# Shaping a nanobody against a Paenibacillus UPF0102 protein

The target is UB51_13115, a UPF0102 family protein from Paenibacillus.

Target sequence: MNGQMHNNTRKQKGAAAEEAAALHLIAEGYHILDRNWRCRSGELDIVACKDDVIVIVEVRSRTGNTTQFGTPAESVNARKMSQVRKTAEVYLYYKQIETQTIRFDVMAVNLNKELTVLKMEHILDAF

Its site combines a helix face (A16 to A27), an adjoining strand (H31 to R35) and a loop (L115 to V117). The binder is a 113-residue nanobody, numbered sequentially rather than by an antibody convention.

Starting design: EVQLVESGGGVVQPGGSLRLSCVASRIDFSKYIMAWYRQTPGNQRDWLATISETGTTLYADSVKGRFTVSRDNAKNTVYLQMNSLRPEDTALYYCRDGYRGYWGQGTLVTVSS

Folding the sequences together gives this model.
Amino acid sequence: MNGQMHNNTRKQKGAAAEEAAALHLIAEGYHILDRNWRCRSGELDIVACKDDVIVIVEVRSRTGNTTQFGTPAESVNARKMSQVRKTAEVYLYYKQIETQTIRFDVMAVNLNKELTVLKMEHILDAF
Amino acid sequence: EVQLVESGGGVVQPGGSLRLSCVASRIDFSKYIMAWYRQTPGNQRDWLATISETGTTLYADSVKGRFTVSRDNAKNTVYLQMNSLRPEDTALYYCRDGYRGYWGQGTLVTVSS
């Protein structure tokens, strides 16, 4: 019986999506400053950098059929946007990073049951 | 500061193989994502392959099936095995760490008869 393995796959799917996002960002020329950075204000999934632009990447994952991918569900709602922006300000202060251009992106990742990436969309300037 | 030293470049015939190495120092190599790039004159560096700290790999379509990235954490080394080489693979090859984005100085691969 594989029911217990399926119940644990949500955590595994989230980790797989984040790893895939990090690899994809490096393929696009970014480097990764931090992953899963937390403070009292909230969490940052991936903090990346390219050409002196700091990019906060929110990872959104889905499982199942790729034909249903592409709805506005990849969008980040306004409250989450505000939380991420505030958390990013705390991050820059804590890391003592000088003011640079900051961009907020979404990486939408579609996985199958085996945690293989079926589709990935990098949405620049998503919020 | 991180130091990356690429090696293994050279001249080969079309269809040949080469194995590139990149030795990293002054980092905890086992925690770093590593990547390979190449550059031809007058162009930007093209991404080729990435290997995560856990060994997960990703390849550019242009090299998938021909190139294999691997790592040896005990030797602080990432490798690029290049098979079925073509003249268009002629380039300066770089490794890059995924954390701070440092580059090595590159190793030249020339594919010609």
């Amino acid at each position: 019986m594989n029911g217990q393995m399926h119940n644990n796959t949500r955590k595994q799917k989230g980790a797989a999506a984040e790893e895939a996002a990090a690899l994809h960002l490096i393929a696009e020329g970014y480097h990764i400053l931090d992953r899963n950075w937390r403070c009292r204000s909230g969490e940052l999934d991936i903090v990346a950098c390219k050409d002196d632009v700091i990019v906060i990447v929110e990872v959104r994952s889905r499982t199942g059929n790729t034909t249903q991918f592409g709805t506005p569900a990849e969008s980040v709602n306004a409250r989450k946007m505000s939380q991420v922006r505030k958390t990013a300000e705390v991050y820059l202060y804590y890391k003592q990073i000088e003011t640079q251009t900051i961009r907020f992106d979404v990486m939408a990742v579609n996985l199958n049951k085996e945690l293989t990436v079926l589709k990935m969309e990098h949405i620049l300037d998503a919020f | 500061e991180v130091q990356l030293v690429e090696s293994g470049g050279g001249v080969v015939q079309p269809g040949g193989s080469l194995r590139l190495s990149c030795v990293a120092s002054r980092i905890d190599f086992s925690k770093y994502i590593m990547a390979w790039y190449r550059q031809t004159p007058g162009n930007q560096r093209d991404w080729l392959a990435t290997i995560s700290e856990t060994g997960t790999t990703l390849y550019a379509d242009s090299v998938k099936g021909r190139f294999t990235v691997s790592r040896d954490n005990a030797k602080n080394t990432v490798y690029l095995q290049m098979n079925s080489l073509r003249p268009e693979d002629t380039a300066l090859y770089y490794c890059r760490d995924g954390y701070r984005g440092y580059w090595g100085q590159g190793t030249l691969v020339t594919v010609s008869s």

All structures and binding effects here are model predictions, and experiments might show something different. Each variant is compared with the baseline, the best design up to that point. Substitutions are always in the nanobody.

## The helix face and the strand beside it

Problem: What does T56R, in CDR2, do to the starting design?

Solution: It is predicted to impair binding. T56 hydrogen-bonds to the target's E19 and rests against its L23, while the arginine variant cannot be placed reliably. Arginine suits glutamate in charge, but its long side chain may not settle in these surroundings.

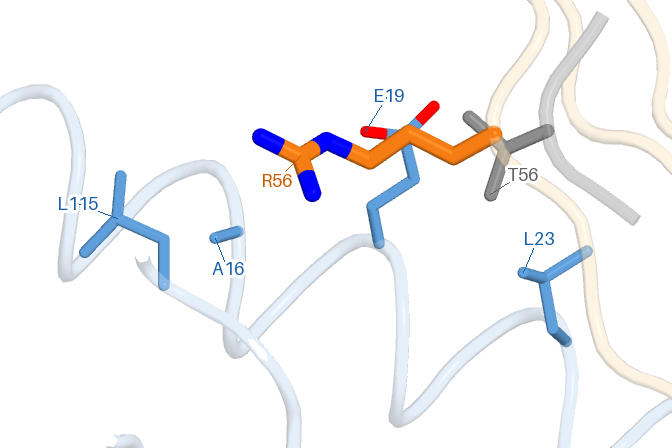
T56R near target A16, E19, L23 and L115, with the old side chain gray, the new one orange and target residues blue. The close-ups each come from a single predicted structure, whose polar contacts are dashed; the text counts only contacts that most of the models share.

Problem: How does T50F+L58A+Y99H, spanning CDR2 and CDR3, fare?

Solution: The combination is expected to hurt. In the baseline, T50 meets target L23 and I26, L58 meets L23, and Y99 lies against L33. The variant has no dependable pose, so the effects of adding bulk, removing it and swapping a ring cannot be separated.

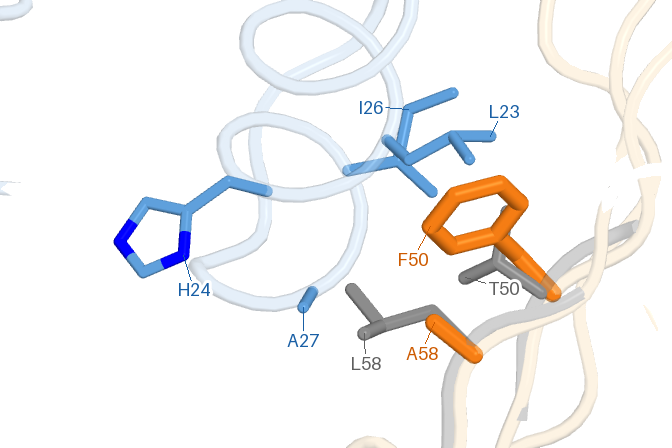
T50F and L58A overlaid on the baseline pose, beside target L23, H24, I26 and A27.

Problem: What happens with Y99T alone, in CDR3?

Solution: Binding is predicted to improve, and Y99T enters the baseline. Tyrosine's contact with target L33 gives way to a backbone-to-backbone hydrogen bond with I32, while the nanobody's T50 loses contact with L23. A smaller side chain may let the loop lie more comfortably along the strand.

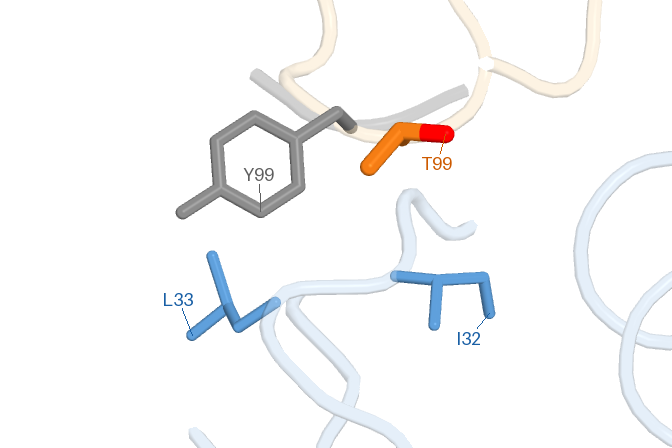
Y99T beside target I32 and L33.

Problem: With T99 in place, what does T56R do in CDR2?

Solution: It is again expected to hurt. T56 hydrogen-bonds to target E19 and presses against both E19 and L23, and with arginine the pose becomes uncertain. Threonine at position 99 is apparently not enough to accommodate it.

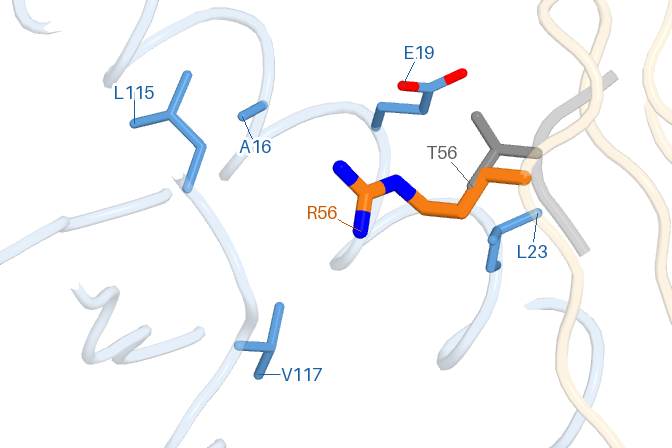
T56R among target A16, E19, L23, L115 and V117.

Problem: What follows from I33N+S52H+T54S, across CDR1 and CDR2?

Solution: The set is predicted to impair binding sharply. I33 covers target L23 and I26, while S52 and T54 both hydrogen-bond to E19. No reliable pose emerges. Polar asparagine on a greasy patch and a ring replacing a small hydroxyl are plausible costs, though neither is isolated.

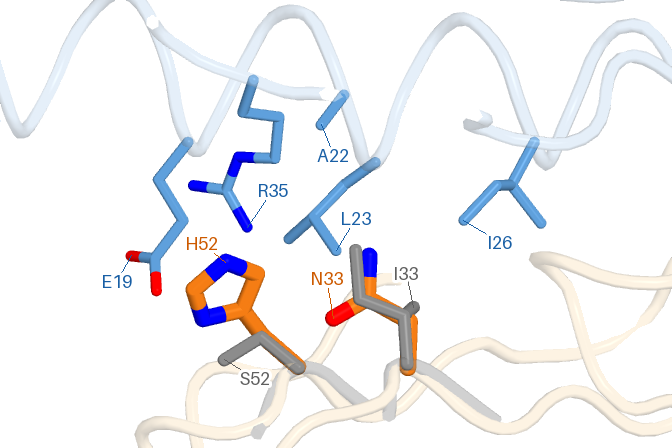
I33N and S52H overlaid on the baseline pose, near target E19, A22, L23, I26 and R35.

## CDR3, CDR2 and the end of the helix

Problem: What is the effect of R96L, at the base of CDR3?

Solution: This is expected to hurt badly. R96 hydrogen-bonds to the backbone of target G29, just past the helix, and the leucine variant has no trustworthy placement. Leucine cannot donate that bond, and losing arginine might also alter how CDR3 is supported.

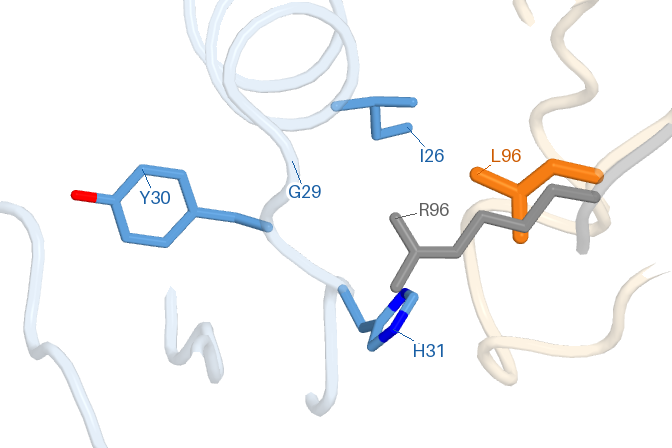
R96L near target I26, G29, Y30 and H31.

Problem: How does T56V+G98Q+G101V, in CDR2 and CDR3, compare?

Solution: It is predicted to impair binding. V56 still touches target E19 and L23 but lacks threonine's hydrogen bond to E19. Q98 keeps glycine's backbone bond to I32 and also leans on that residue, and V101 meets H31 more fully than glycine does. The nanobody's Y37 loses its bond to the I26 backbone. More contact does not ensure a better design, though no single substitution can be blamed.

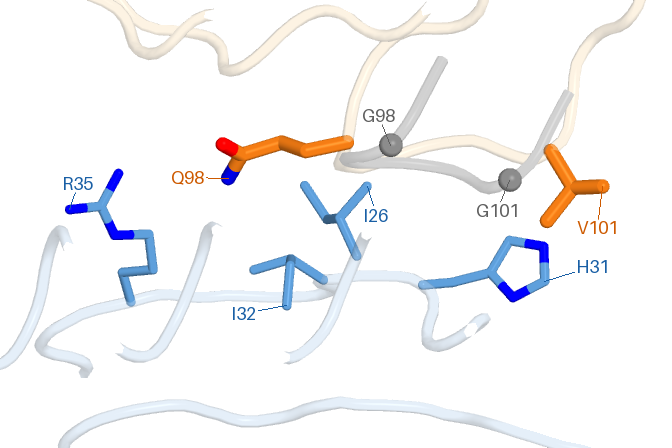
G98Q and G101V with target I26, H31, I32 and R35.

Problem: What does G101L do by itself in CDR3?

Solution: Predicted binding is strongly impaired. G101 only grazes target H31, and leucine leaves the pose unresolved. So faint a contact explains little; the loop may need glycine's flexibility or small size here.

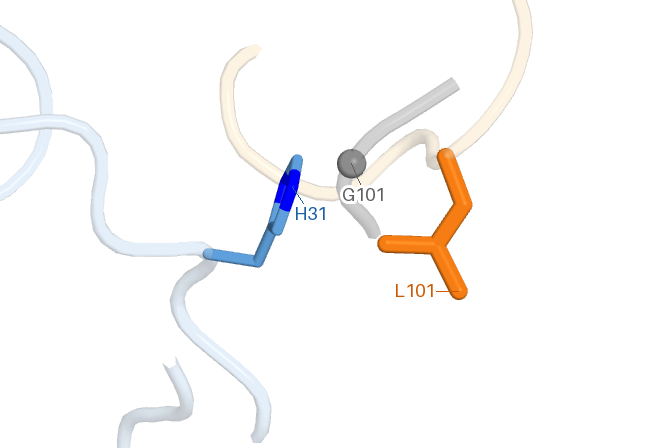
G101L beside target H31.

Problem: How does T50Y, in CDR2, turn out?

Solution: It is expected to hurt a great deal. T50 sits against target I26, whereas the tyrosine variant finds no convincing pose. Together with the earlier phenylalanine-containing variant, this suggests too little room for an aromatic ring.

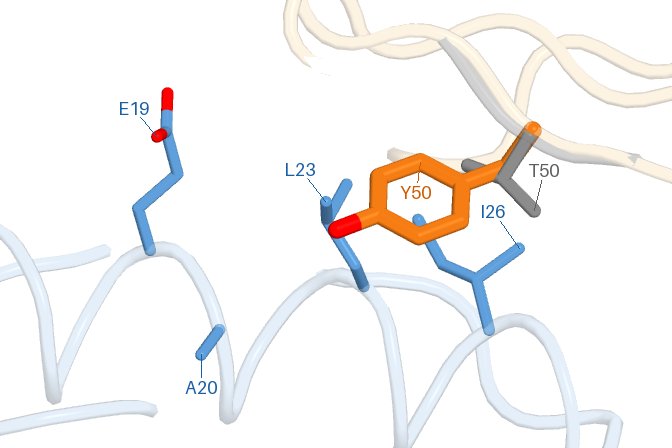
T50Y overlaid on the baseline pose, near target E19, A20, L23 and I26.

## CDR3 along the target strand

Problem: What comes of R100G, in CDR3?

Solution: It is predicted to improve binding greatly, and it joins the baseline. R100 only brushes target H31 and I32, and G100 just H31. The nanobody's T50 regains L23, while its Y37 and T99 lose their hydrogen bonds to the target backbone. These contacts do not account for the gain. Glycine may allow a loop shape that a side chain discourages.

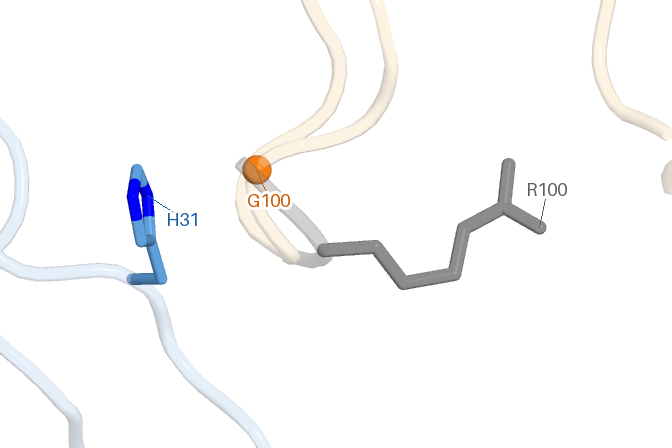
R100G beside target H31.

Problem: What about G98L, in the same loop?

Solution: Here the substitution is expected to hurt severely. G98 forms a backbone hydrogen bond with target I32, and with leucine the complex cannot be modelled with confidence. Glutamine kept that bond earlier, so a side chain can fit, but branched leucine may crowd the approach.

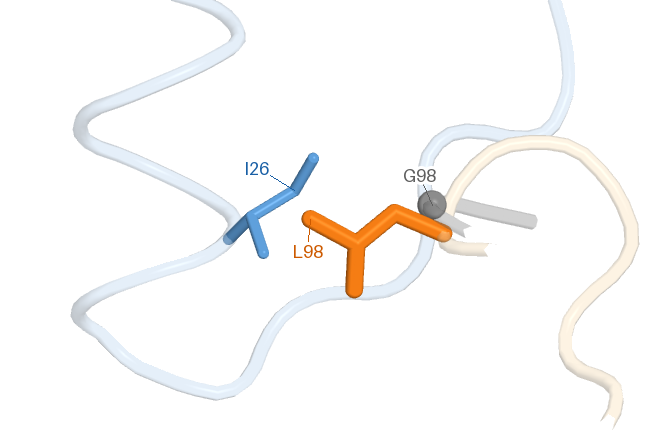
G98L overlaid on the baseline pose, near target I26.

Problem: How does L58R+G98L+T99N, across CDR2 and CDR3, perform?

Solution: It is predicted to impair binding heavily. The baseline has L58 against target L23, G98 bonded to I32, and T99 skimming H31 and I32; the variant's placement is uncertain. G98L is very costly alone, so this says little about its companions.

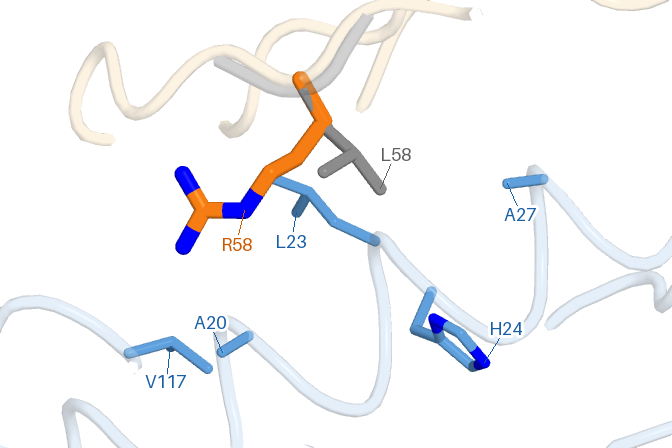
L58R overlaid on the baseline pose, among target A20, L23, H24, A27 and V117.

Problem: What does G100E do in CDR3?

Solution: A large impairment of binding is predicted. Both residues make only glancing contact with target H31, and the variant even gains hydrogen bonds from the nanobody's Y37 and R96 to the backbones of I26 and G29. The contacts leave the result unexplained. Since glycine outperforms both arginine and glutamate, size or backbone freedom probably matters more than charge.

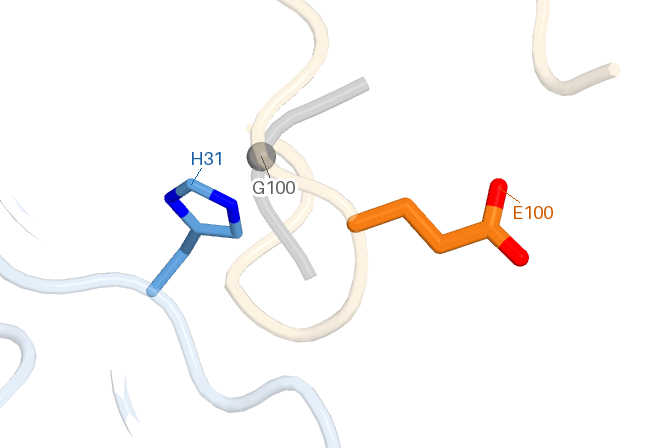
G100E beside target H31.

## Around the target's E19 and L23

Problem: What is the result of T50A+T56R+T99K, in CDR2 and CDR3?

Solution: The trio is expected to help and becomes the baseline. Where T56 offered a hydrogen bond to target E19 and contact with L23, R56 forms a salt bridge with E19, lies along E19, A20 and L23, and hydrogen-bonds to the L115 backbone. A50 gives up most of threonine's contact with L23 and I26, K99 stays loosely beside the strand, and the nanobody's T54 settles against E19.

T56R was unfavorable twice on its own, so context appears to matter. Either companion substitution, or the earlier R100G, might enable this arrangement, and none can claim the credit alone.

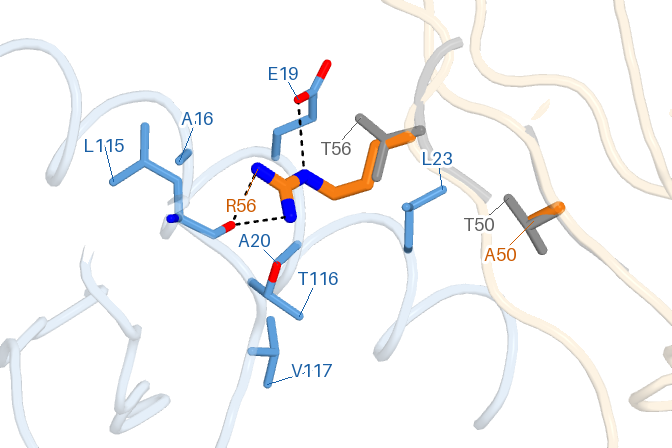
T56R and T50A with target A16, E19, A20, L23 and the L115 to V117 loop.

Problem: Where does L58S, in CDR2, leave the design?

Solution: It is expected to hurt considerably. L58 nestles against target L23 and H24, whereas serine scarcely reaches L23. A small polar side chain probably leaves this part of the helix poorly covered.

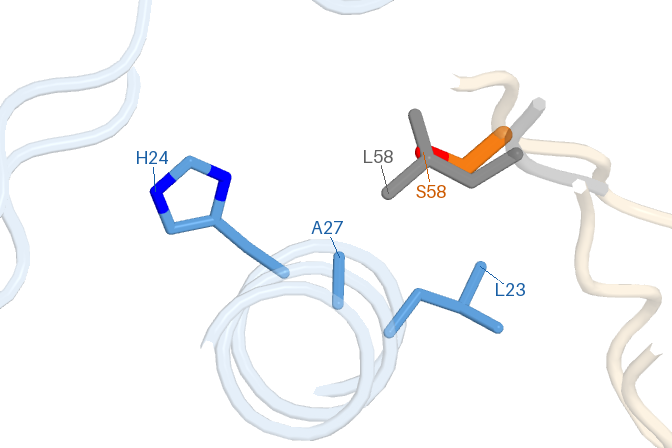
L58S facing target L23, H24 and A27.

Problem: What is the effect of K99R, in CDR3?

Solution: Predicted binding is essentially unchanged, and K99 stays. Lysine lightly touches target H31, I32 and L33, and arginine does the same with H31 and I32. Both are long and positive with little grip on the strand, which may make them interchangeable.

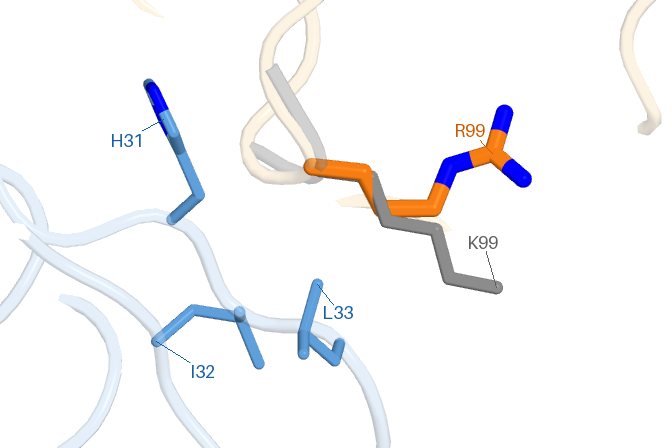
K99R beside target H31, I32 and L33.

Problem: How does T54S fare alone in CDR2?

Solution: It is expected to make little difference, so the baseline keeps T54. Serine preserves the hydrogen bond to target E19 but loses threonine's close fit against it, while the nanobody's E53 gains contact there. The hydroxyl seems to matter more than the methyl group.

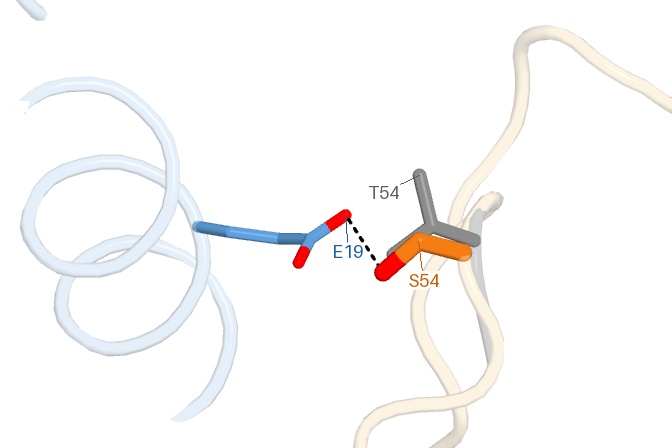
T54S beside target E19.

Problem: What does E53Q+R56A+T57Q do to CDR2?

Solution: The combination is predicted to impair binding. Q53 removes a negative charge near target E19 but forfeits the salt bridge with R35. A56 still touches E19, without arginine's salt bridge or its reach to A20, L23 and L115. Position 57 remains marginal to L23, and the nanobody's T54 loosens against E19. The lost charge pairs are likely contributors, though their shares are unknown.

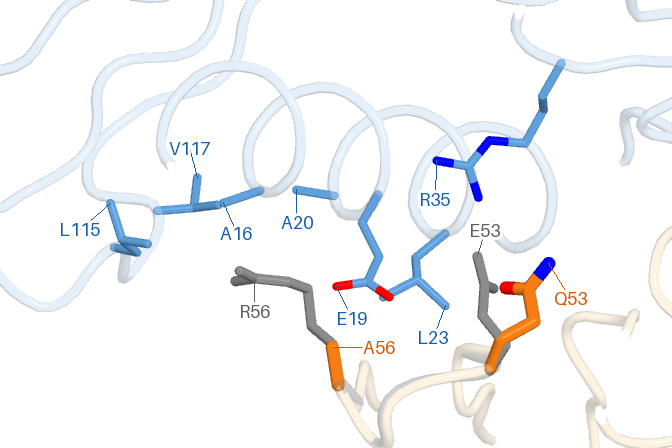
R56A and E53Q with target E19, A20, L23, R35 and L115.

Problem: What happens with I33P+A35V+S52Y, across CDR1 and CDR2?

Solution: Together they are expected to hurt substantially. I33 covers target A22, L23 and I26, A35 lies just within reach of I26, and S52 hydrogen-bonds to E19 while touching L23. The variant yields no reliable pose. Proline could distort the backbone and the larger side chains could crowd the helix, but these remain guesses.

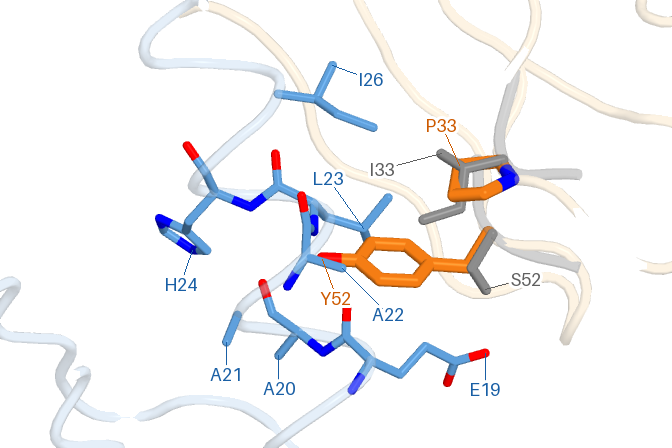
S52Y and I33P overlaid on the baseline pose, along the target helix from E19 to I26.

## What the target wants

The best design overall carries T50A+T56R+Y99K+R100G. Its interface is modelled with confidence, and it is predicted to bind far better than the starting design.

Final sequence: EVQLVESGGGVVQPGGSLRLSCVASRIDFSKYIMAWYRQTPGNQRDWLAAISETGRTLYADSVKGRFTVSRDNAKNTVYLQMNSLRPEDTALYYCRDGKGGYWGQGTLVTVSS

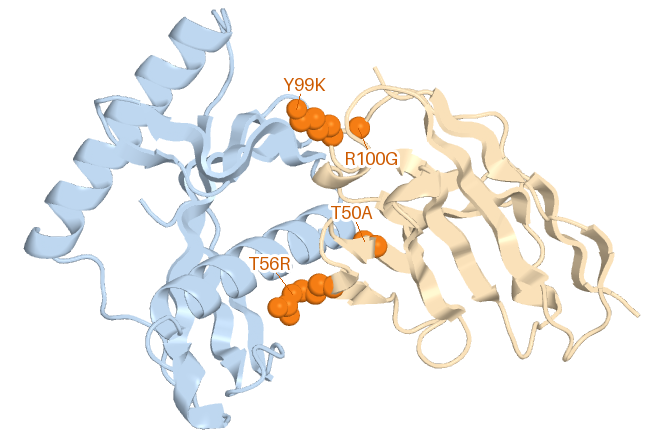
The final complex, with the target pale blue, the nanobody pale orange and side chains that differ from the start as orange spheres.

The predictions favor hydrophobic cover for the target helix: the nanobody's I33 over A22, L23 and I26, L58 over L23 and H24, and framework W47 against A27. Of these, only L58 is tested alone.

Around the target's E19, they favor small hydroxyl side chains at nanobody positions 52 and 54, with serine or threonine serving at 54. E53 pairs with the target's R35. R56 links E19 to the L115 backbone, but is favored only in a design that also has A50, K99 and G100.

Along the strand, they favor a lean CDR3, with G98 bonding to the target's I32 backbone and glycine at 100 and 101. Position 99 accepts lysine or arginine, and R96 is best retained even though its bond to the target is not a constant feature.

The predictions argue against aromatic bulk at 50, serine at 58, leucine at 96, 98 or 101, and long charged side chains at 100. They also caution against judging a design by added contacts alone.